# Nanobody substitutions against a Paenibacillus DUF3553 protein

The target is a DUF3553 domain-containing protein from Paenibacillus.

Target sequence: MNKQVKLIDANKVIEDIERRMHELLQDREADYDRFPVINALENFVGRLKSDMYAPDPITLPPLKPGDKVRHKDHEQWGIGKVLELSKSKKSAECRFEYTTTGTLGTFRRFEQAFYRLDKLELVEDKEDE

Starting nanobody, numbered sequentially rather than by an antibody scheme: QVQLQESGGGLVQAGGSLRLSCVASGRIPSDNFNVWFRQAPGKERKFVAAIIPGRTFYAESVKGRFTISRDNAKNTVHLQMNSLKPEDTAVYYCHSWNRRTGASYWGKGTQVTVSS

Computed backbone of the complex, before any changes:
Amino acid sequence: MNKQVKLIDANKVIEDIERRMHELLQDREADYDRFPVINALENFVGRLKSDMYAPDPITLPPLKPGDKVRHKDHEQWGIGKVLELSKSKKSAECRFEYTTTGTLGTFRRFEQAFYRLDKLELVEDKEDE
Amino acid sequence: QVQLQESGGGLVQAGGSLRLSCVASGRIPSDNFNVWFRQAPGKERKFVAAIIPGRTFYAESVKGRFTISRDNAKNTVHLQMNSLKPEDTAVYYCHSWNRRTGASYWGKGTQVTVSS
């Protein structure tokens, strides 16, 4: 899905809210009738400082056969390819082919299994990582 | 059920310092709004300073001179008042507001008098 994103400076929003809270604490008797409003603003500032409004991760199309991926826990496997998704769509079968080189020569190795999607990272053609 | 008691007031010369304390008779949640107000004779009670975890607020007339702090272990809120001026003369009230229930507690006040 294509969403239009408007970026804002959260620190400026927080500063504006803090100024408003100060104004609500103005010179008046008790002003405790305003504490529910100040409390709501403070809760909102807390959410702005948290990850609640962090941008969604870079949203790529769902993994599909042929996609290039890297396994987050096995960097030595290099770049592999997605073969298929599991029925539950919580994992994908991927094949990683890599070589090891030592004093006795170069050996080809592979790993092929269903791996959890949260352990896979999509690799774009522009990024050589 | 919670009672607040201020202390540390008194007579001080201009330019001097005082430290007010507010002790609660029961536990005050660490996330309460804790506030100091002051009231000069014949005037409305005015906001001075407030504290919650991670944030303090000050009236412009005291900013830079007064510091609010809280000692959770001692269930105590403090107001350090430096560079005192005659216009700081007032009864200072401690106030606590529970963010979850809306319960509001006031102390009986402590007199601060700043002579020229």

Every structure and every effect on binding described here is a computational prediction, not a measurement.

## Variant 1

How does p.Phe33Tyr + p.Val35Pro + p.Ile52Leu + p.Phe57Asn fare against the starting design, the first parent? Binder Phe33 rests on target Ile38 and Asn39, Val35 on target Phe35, Ile52 on target Glu42, and Phe57 on target Met21 and Leu25.

Result: It is predicted to fare worse, and the parent stays. No reliable pose emerges. Proline may distort a strand and asparagine may cover a hydrophobic patch poorly, but their effects cannot be separated.

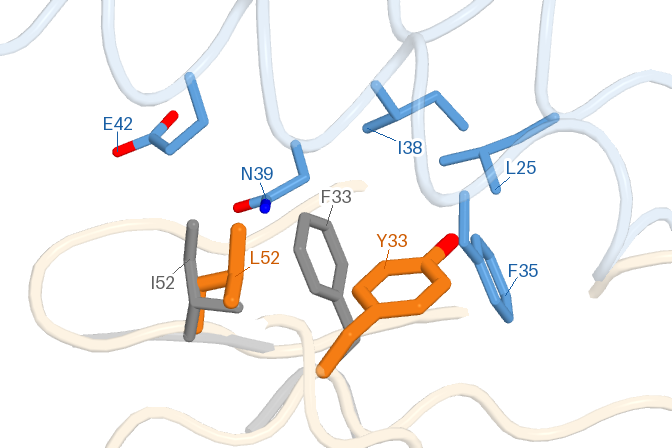
p.Phe33Tyr and p.Ile52Leu overlaid on the parent's pose, with old side chains gray, new ones orange, and target Leu25, Phe35, Ile38, Asn39 and Glu42 blue. Throughout, dashed lines are the polar contacts of just the one model drawn; the description keeps to bonds found in a majority of the models.

## Variant 2

Could p.Arg55Thr + p.Phe57Tyr + p.Tyr58Asp + p.Arg99Trp give a tighter hold? Binder Arg55 forms salt bridges with target Glu18 and Glu42, and Phe57 covers target Met21 and Leu25. Hydrogen bonds join binder Tyr58's backbone to target His22, and Arg99 to target Asn39 and Asn43.

Result: No, the predicted hold is looser, so the parent remains. The variant cannot be placed with confidence. Removing both arginines plausibly costs polar links to the target's helices.

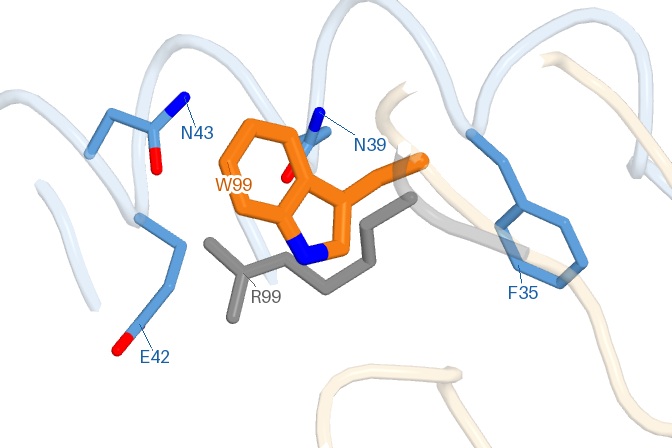
p.Arg99Trp overlaid on the parent's pose, near target Asn39, Glu42 and Asn43.

## Variant 3

Should I worry about what p.Gly54Glu does to binding? Binder Gly54, in CDR2, has no lasting contact with the target.

Result: No, predicted binding improves greatly, and this becomes the parent. Glu54 makes no steady contact either, but binder Phe47, Ala50 and Ile52 gain packing against target Gln26, Leu25 and Met21, respectively. Replacing a flexible glycine may settle the loop into a better fit.

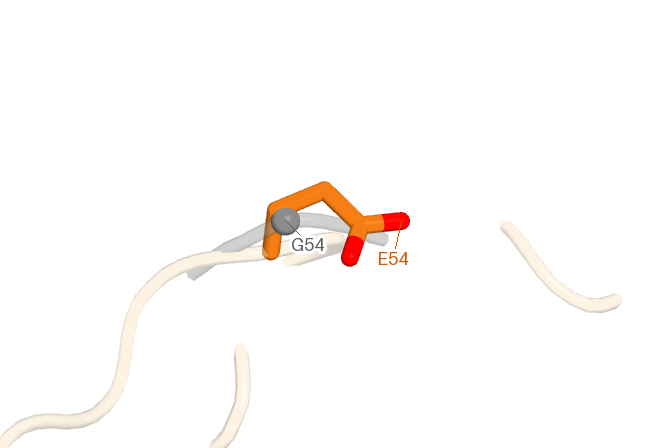
p.Gly54Glu, with no target residue near enough to draw.

## Variant 4

Does p.Phe33Trp + p.Ala50Gln + p.Phe57Tyr + p.Arg99Tyr leave binding unchanged? Binder Phe33 touches target Ile38, Asn39 and Glu42; Ala50 meets target Leu25; Phe57 spans target Glu18, Met21, His22 and Leu25; and Arg99 hydrogen-bonds to target Asn39 and Asn43.

Result: No, computed binding drops sharply, and the parent is kept. There is no dependable pose to inspect, though larger side chains at binder positions 33, 50 and 57 may crowd the interface.

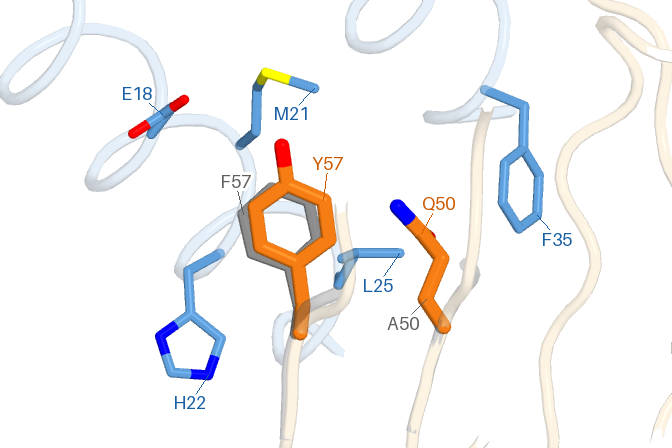
p.Phe57Tyr and p.Ala50Gln overlaid on the parent's pose, near target Met21, His22 and Leu25.

## Variant 5

Does p.Trp97Tyr show enhanced affinity over the parent? Binder Trp97, in CDR3, lies against target Phe35, Pro36 and Asn39.

Result: No, predicted affinity is comparable, and the parent stays. Tyr97 keeps the same partners, suggesting that the smaller aromatic ring suffices. Elsewhere, binder Phe37 reaches target Phe35 and Arg99 reaches target Glu42, while Arg55 leaves target Val45.

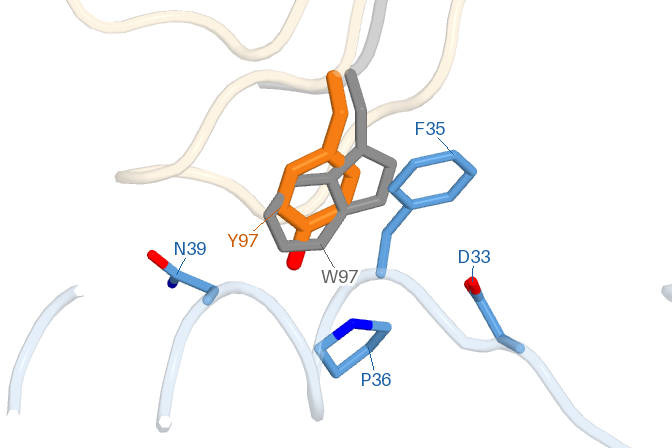
p.Trp97Tyr beside target Asp33, Phe35, Pro36 and Asn39.

## Variant 6

How does p.Thr56Ile + p.Trp97Tyr + p.Ala103Val + p.Ser104Asn compare with the parent? Of these binder residues, only Trp97 steadily touches the target, at Phe35, Pro36 and Asn39.

Result: It fares better in the prediction and becomes the parent. Tyr97 preserves the packing, and Asn104 in CDR3 adds a hydrogen bond to target Asp33. Binder Ile52 trades target Met21 and Glu42 for Ile38. Since p.Trp97Tyr alone is about neutral, asparagine's longer reach is a plausible contributor, though it is not tested by itself.

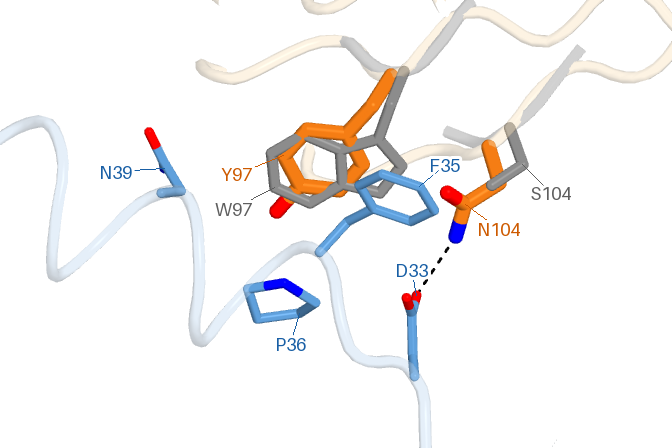
p.Trp97Tyr and p.Ser104Asn beside target Asp33, Phe35, Pro36 and Asn39.

## Variant 7

Could p.Phe33Gly tighten the binder's hold? Binder Phe33, in CDR1, lays its ring against target Ile38 and Asn39.

Result: No, the modelled hold is far looser, and the parent remains. No convincing bound arrangement appears. Glycine removes the entire side chain, probably leaving a gap over the target's hydrophobic Ile38 and making the loop floppier.

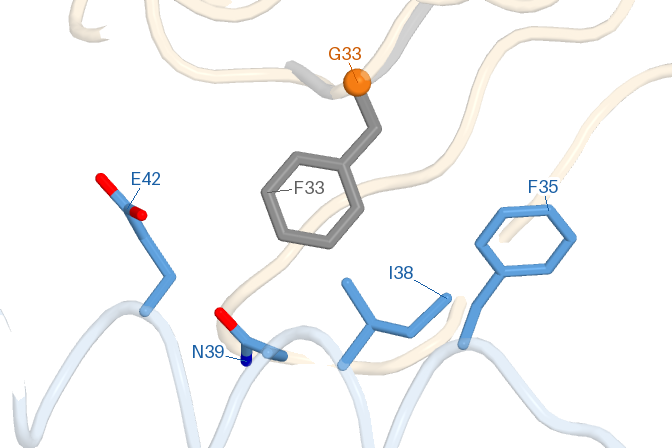
p.Phe33Gly overlaid on the parent's pose, near target Phe35, Ile38 and Asn39.

## Variant 8

Is p.Ile52Val + p.Phe57Gln + p.Tyr58His + p.Tyr97Val anything to worry about? Binder Ile52 touches target Leu25 and Ile38, and Phe57 covers target Glu18, Met21, His22 and Leu25. Binder Tyr58's backbone bonds to target His22, while Tyr97 meets target Phe35, Pro36 and Asn39.

Result: Yes, binding is predicted to worsen greatly, so the parent stays. The pose is too uncertain to read. Smaller or more polar side chains probably give up nonpolar packing in CDR2 and CDR3 together.

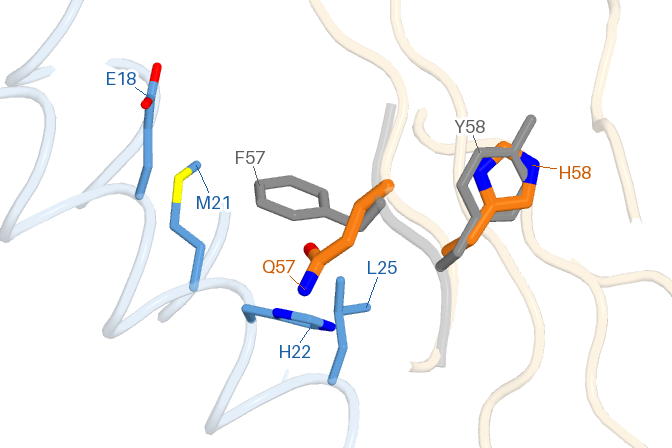
p.Phe57Gln and p.Tyr58His overlaid on the parent's pose, near target Met21, His22 and Leu25.

## Variant 9

Does p.Ile28Ser + p.Asp31Asn + p.Arg55Thr + p.Tyr97Trp leave binding as it is? Binder Ile28 and Asp31 lack steady target contacts. Binder Arg55 pairs with target Glu18 and Glu42, close to the target's like-charged Lys49, and Tyr97 rests on target Phe35, Pro36 and Asn39.

Result: No, predicted binding goes down, and the parent is kept. Trp97 retains the packing, but Thr55 scarcely reaches the target, and binder Arg99 stops packing against target Asn39. The lost salt bridges, with little to replace them, may explain the decline.

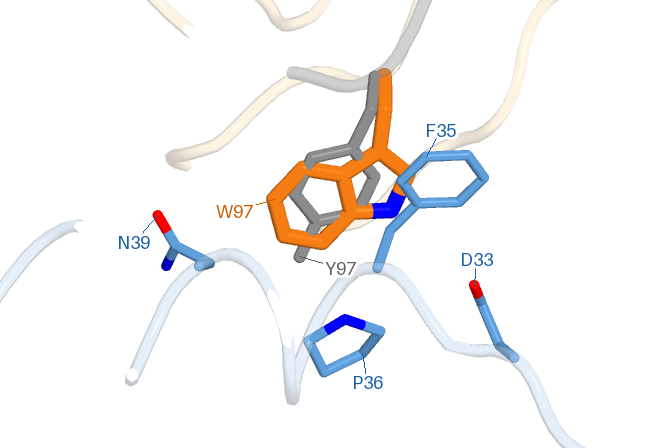
p.Tyr97Trp beside target Asp33, Phe35, Pro36 and Asn39.

## Variant 10

Does p.Ala50Thr + p.Ile52Ser + p.Phe57Gly + p.Asn104Thr enhance affinity? Binder Ala50, Ile52 and Phe57 converge on target Leu25, with Ile52 also meeting target Ile38, and Phe57 target Glu18, Met21 and His22. Binder Asn104 hydrogen-bonds to target Asp33.

Result: No, expected affinity is greatly diminished, and the parent remains. No trustworthy pose is found. The CDR2 substitutions likely strip the hydrophobic cover from target Leu25, though none can be blamed individually.

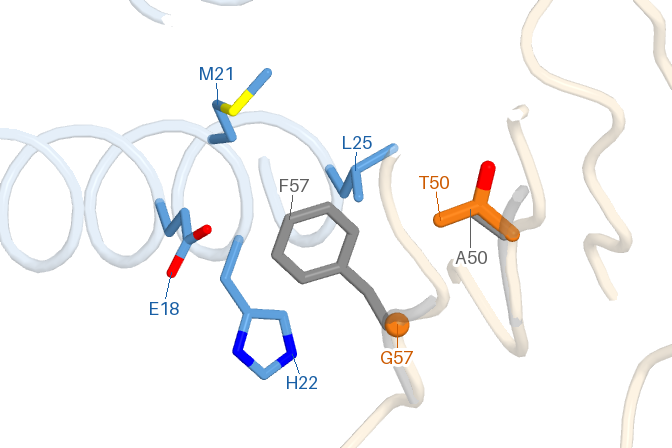
p.Phe57Gly and p.Ala50Thr overlaid on the parent's pose, near target Met21, His22 and Leu25.

## Variant 11

How does p.Ile28Ser + p.Pro29Ile + p.Pro53Ile + p.Arg55Thr fare against the parent? Binder Ile28 and Pro29, in CDR1, have no lasting target contacts. In CDR2, Pro53 touches target Glu42, and Arg55 bridges to target Glu18 and Glu42 near target Lys49.

Result: It is predicted to fare better and becomes the parent. Ile53 still meets target Glu42, and Thr55 packs against and hydrogen-bonds to target Glu18. Binder Glu54 gains a salt bridge to target Lys49, while Ile52 exchanges target Leu25 for Glu42.

Removing arginine's positive charge may help the new salt bridge form. However, p.Arg55Thr also occurs in the poorer variants 2 and 9, so any benefit seems to depend on its companions, perhaps through loop changes when the prolines go.

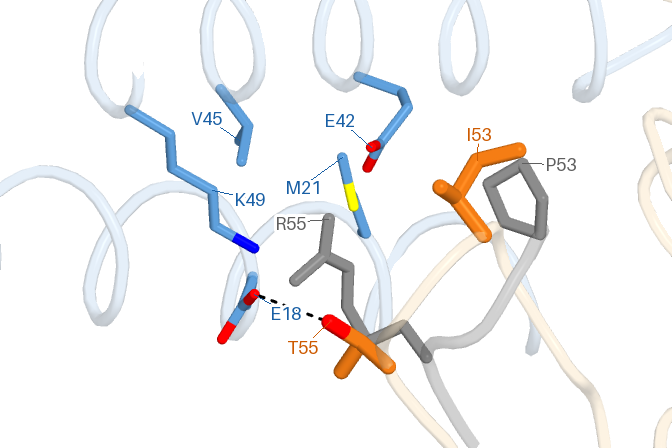
p.Arg55Thr and p.Pro53Ile beside target Glu18, Glu42 and Lys49.

## Variant 12

Could p.Phe33Gln give a firmer hold? Binder Phe33 now sits against target Ile38, Asn39 and Glu42.

Result: No, the computed hold is much looser, and the parent stays. Gln33 hydrogen-bonds to the backbone of target Phe35 and touches target Phe35 and Ile38. However, binder Val35 loses target Phe35, Ile52 loses target Ile38, and Arg45 loses its salt bridge to target Glu29. The new bond apparently cannot replace a ring that supports neighboring packing.

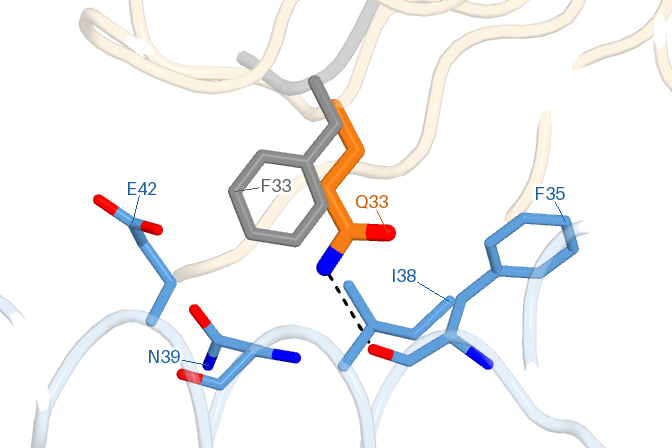
p.Phe33Gln beside target Phe35, Ile38, Asn39 and Glu42.

## Variant 13

Should I be concerned about p.Phe33His + p.Ile52Phe + p.Ala59Gln + p.His95Tyr? Binder Phe33 contacts target Ile38, Asn39 and Glu42; Ile52 contacts target Met21, Ile38 and Glu42; Ala59 grazes target His22; and His95 meets target Phe35.

Result: Yes, predicted binding is far weaker, so the parent remains. His33 hydrogen-bonds to target Asn39 but misses target Ile38. Phe52 adds target Leu25, Tyr95 keeps target Phe35, and Gln59 has no steady partner. Binder Arg45 again loses target Glu29. Replacing Phe33 is a likely cause, given variants 7 and 12, but is not isolated here.

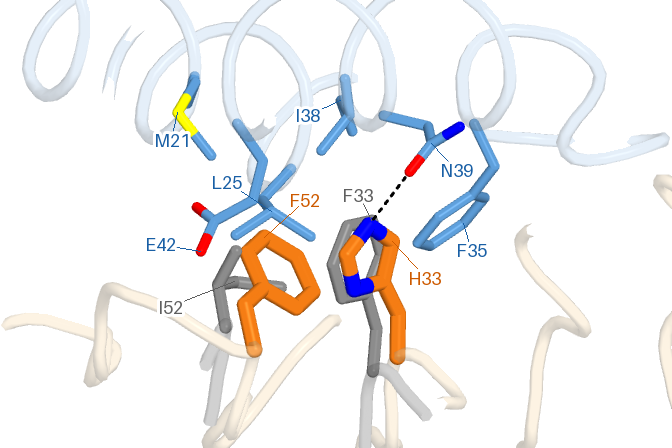
p.Ile52Phe and p.Phe33His beside target Leu25, Ile38, Asn39 and Glu42.

## Variant 14

Is binding unchanged by p.Ala50Ser? The methyl group of binder Ala50, in CDR2, sits against target Leu25.

Result: No, modelled binding falls steeply, and the parent is kept. The variant has no reliable placement. Serine adds only a hydroxyl, but burying that polar group against leucine without a hydrogen-bond partner is probably costly.

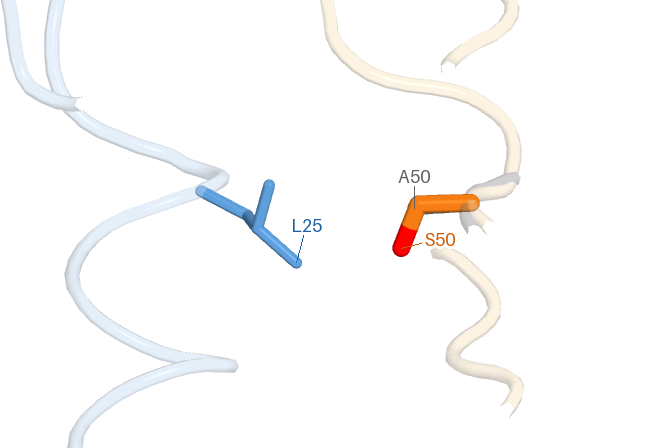
p.Ala50Ser overlaid on the parent's pose, near target Leu25.

## Variant 15

Does p.Tyr58Asp raise affinity above the parent's? Binder Tyr58, in CDR2, makes a backbone hydrogen bond to target His22.

Result: No, predicted affinity is diminished, and the parent stays. Asp58 keeps that bond, but binder Arg99 loses its backbone hydrogen bond to target Asn39. The contacts at position 58 do not explain the decline, so the effect may be indirect.

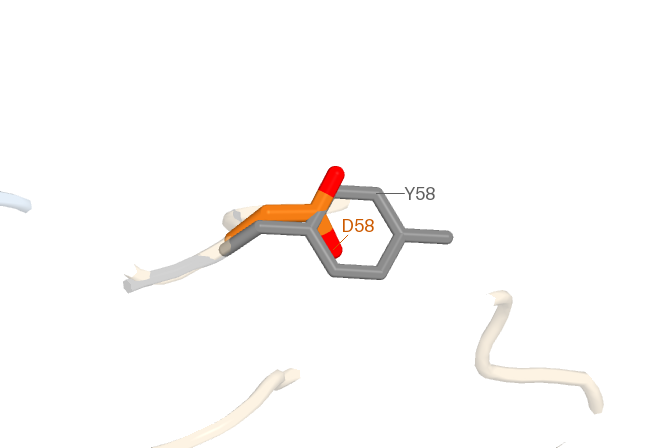
p.Tyr58Asp, with no target residue near enough to draw.

## Variant 16

How does p.Phe33Asp + p.Phe57Met + p.Tyr97Ile + p.Arg99Ser compare with the parent? Binder Phe33, Phe57 and Tyr97 cover the patches around target Ile38, Leu25 and Phe35, respectively, while Arg99 hydrogen-bonds to target Asn39 and Asn43.

Result: It is predicted to fare far worse, and the parent remains. No credible pose emerges. Losing these rings along with arginine's bonding groups probably weakens several parts of the interface at once.

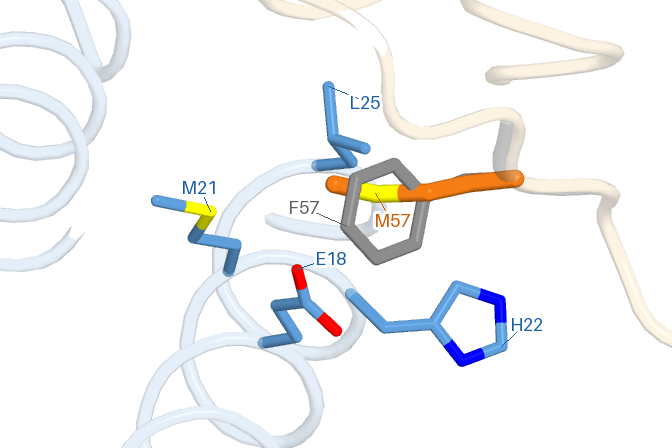
p.Phe57Met overlaid on the parent's pose, near target Met21, His22 and Leu25.

## Which design comes out best?

Variant 11 is the overall best, carrying p.Ile28Ser + p.Pro29Ile + p.Pro53Ile + p.Gly54Glu + p.Arg55Thr + p.Thr56Ile + p.Trp97Tyr + p.Ala103Val + p.Ser104Asn. Its predicted binding is far better than the starting design's, with moderate confidence in the modelled interface.

Final sequence: QVQLQESGGGLVQAGGSLRLSCVASGRSISDNFNVWFRQAPGKERKFVAAIIIETIFYAESVKGRFTISRDNAKNTVHLQMNSLKPEDTAVYYCHSYNRRTGVNYWGKGTQVTVSS

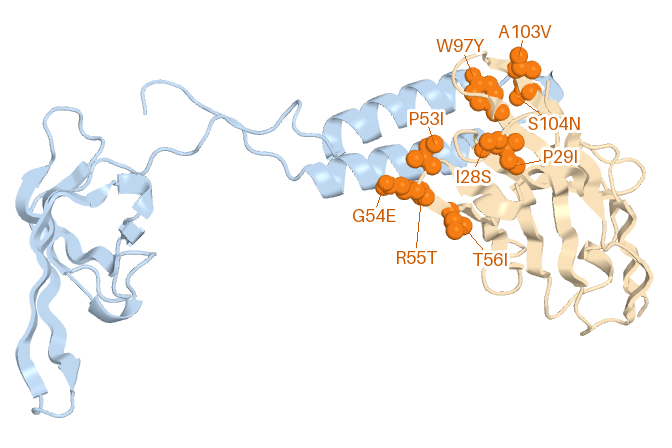
The final complex, with the target pale blue, the binder pale orange, and side chains that differ from the start as orange spheres.

## What does this target want from a binder?

The predictions favor nonpolar cover for the target's helices. The clearest preferences are phenylalanine at binder position 33, against target Ile38 and Asn39, and alanine at 50, against target Leu25. Tyrosine or tryptophan at 97 suits target Phe35 and Pro36. Binder Ile52 and Phe57 extend the cover, although they are only changed alongside other residues.

Around this core, the predictions favor glutamate over glycine at binder position 54, even before it pairs with target Lys49. The best design also offers hydrogen bonds from Thr55 to target Glu18, Arg99 to target Asn39 and Asn43, and Asn104 to target Asp33, none tested in isolation.

The predictions disfavor glycine or polar replacements at binder position 33, serine at 50, aspartate at 58, and replacing several packing residues at once. In these models, a new hydrogen bond does not make up for losing the Phe33 ring.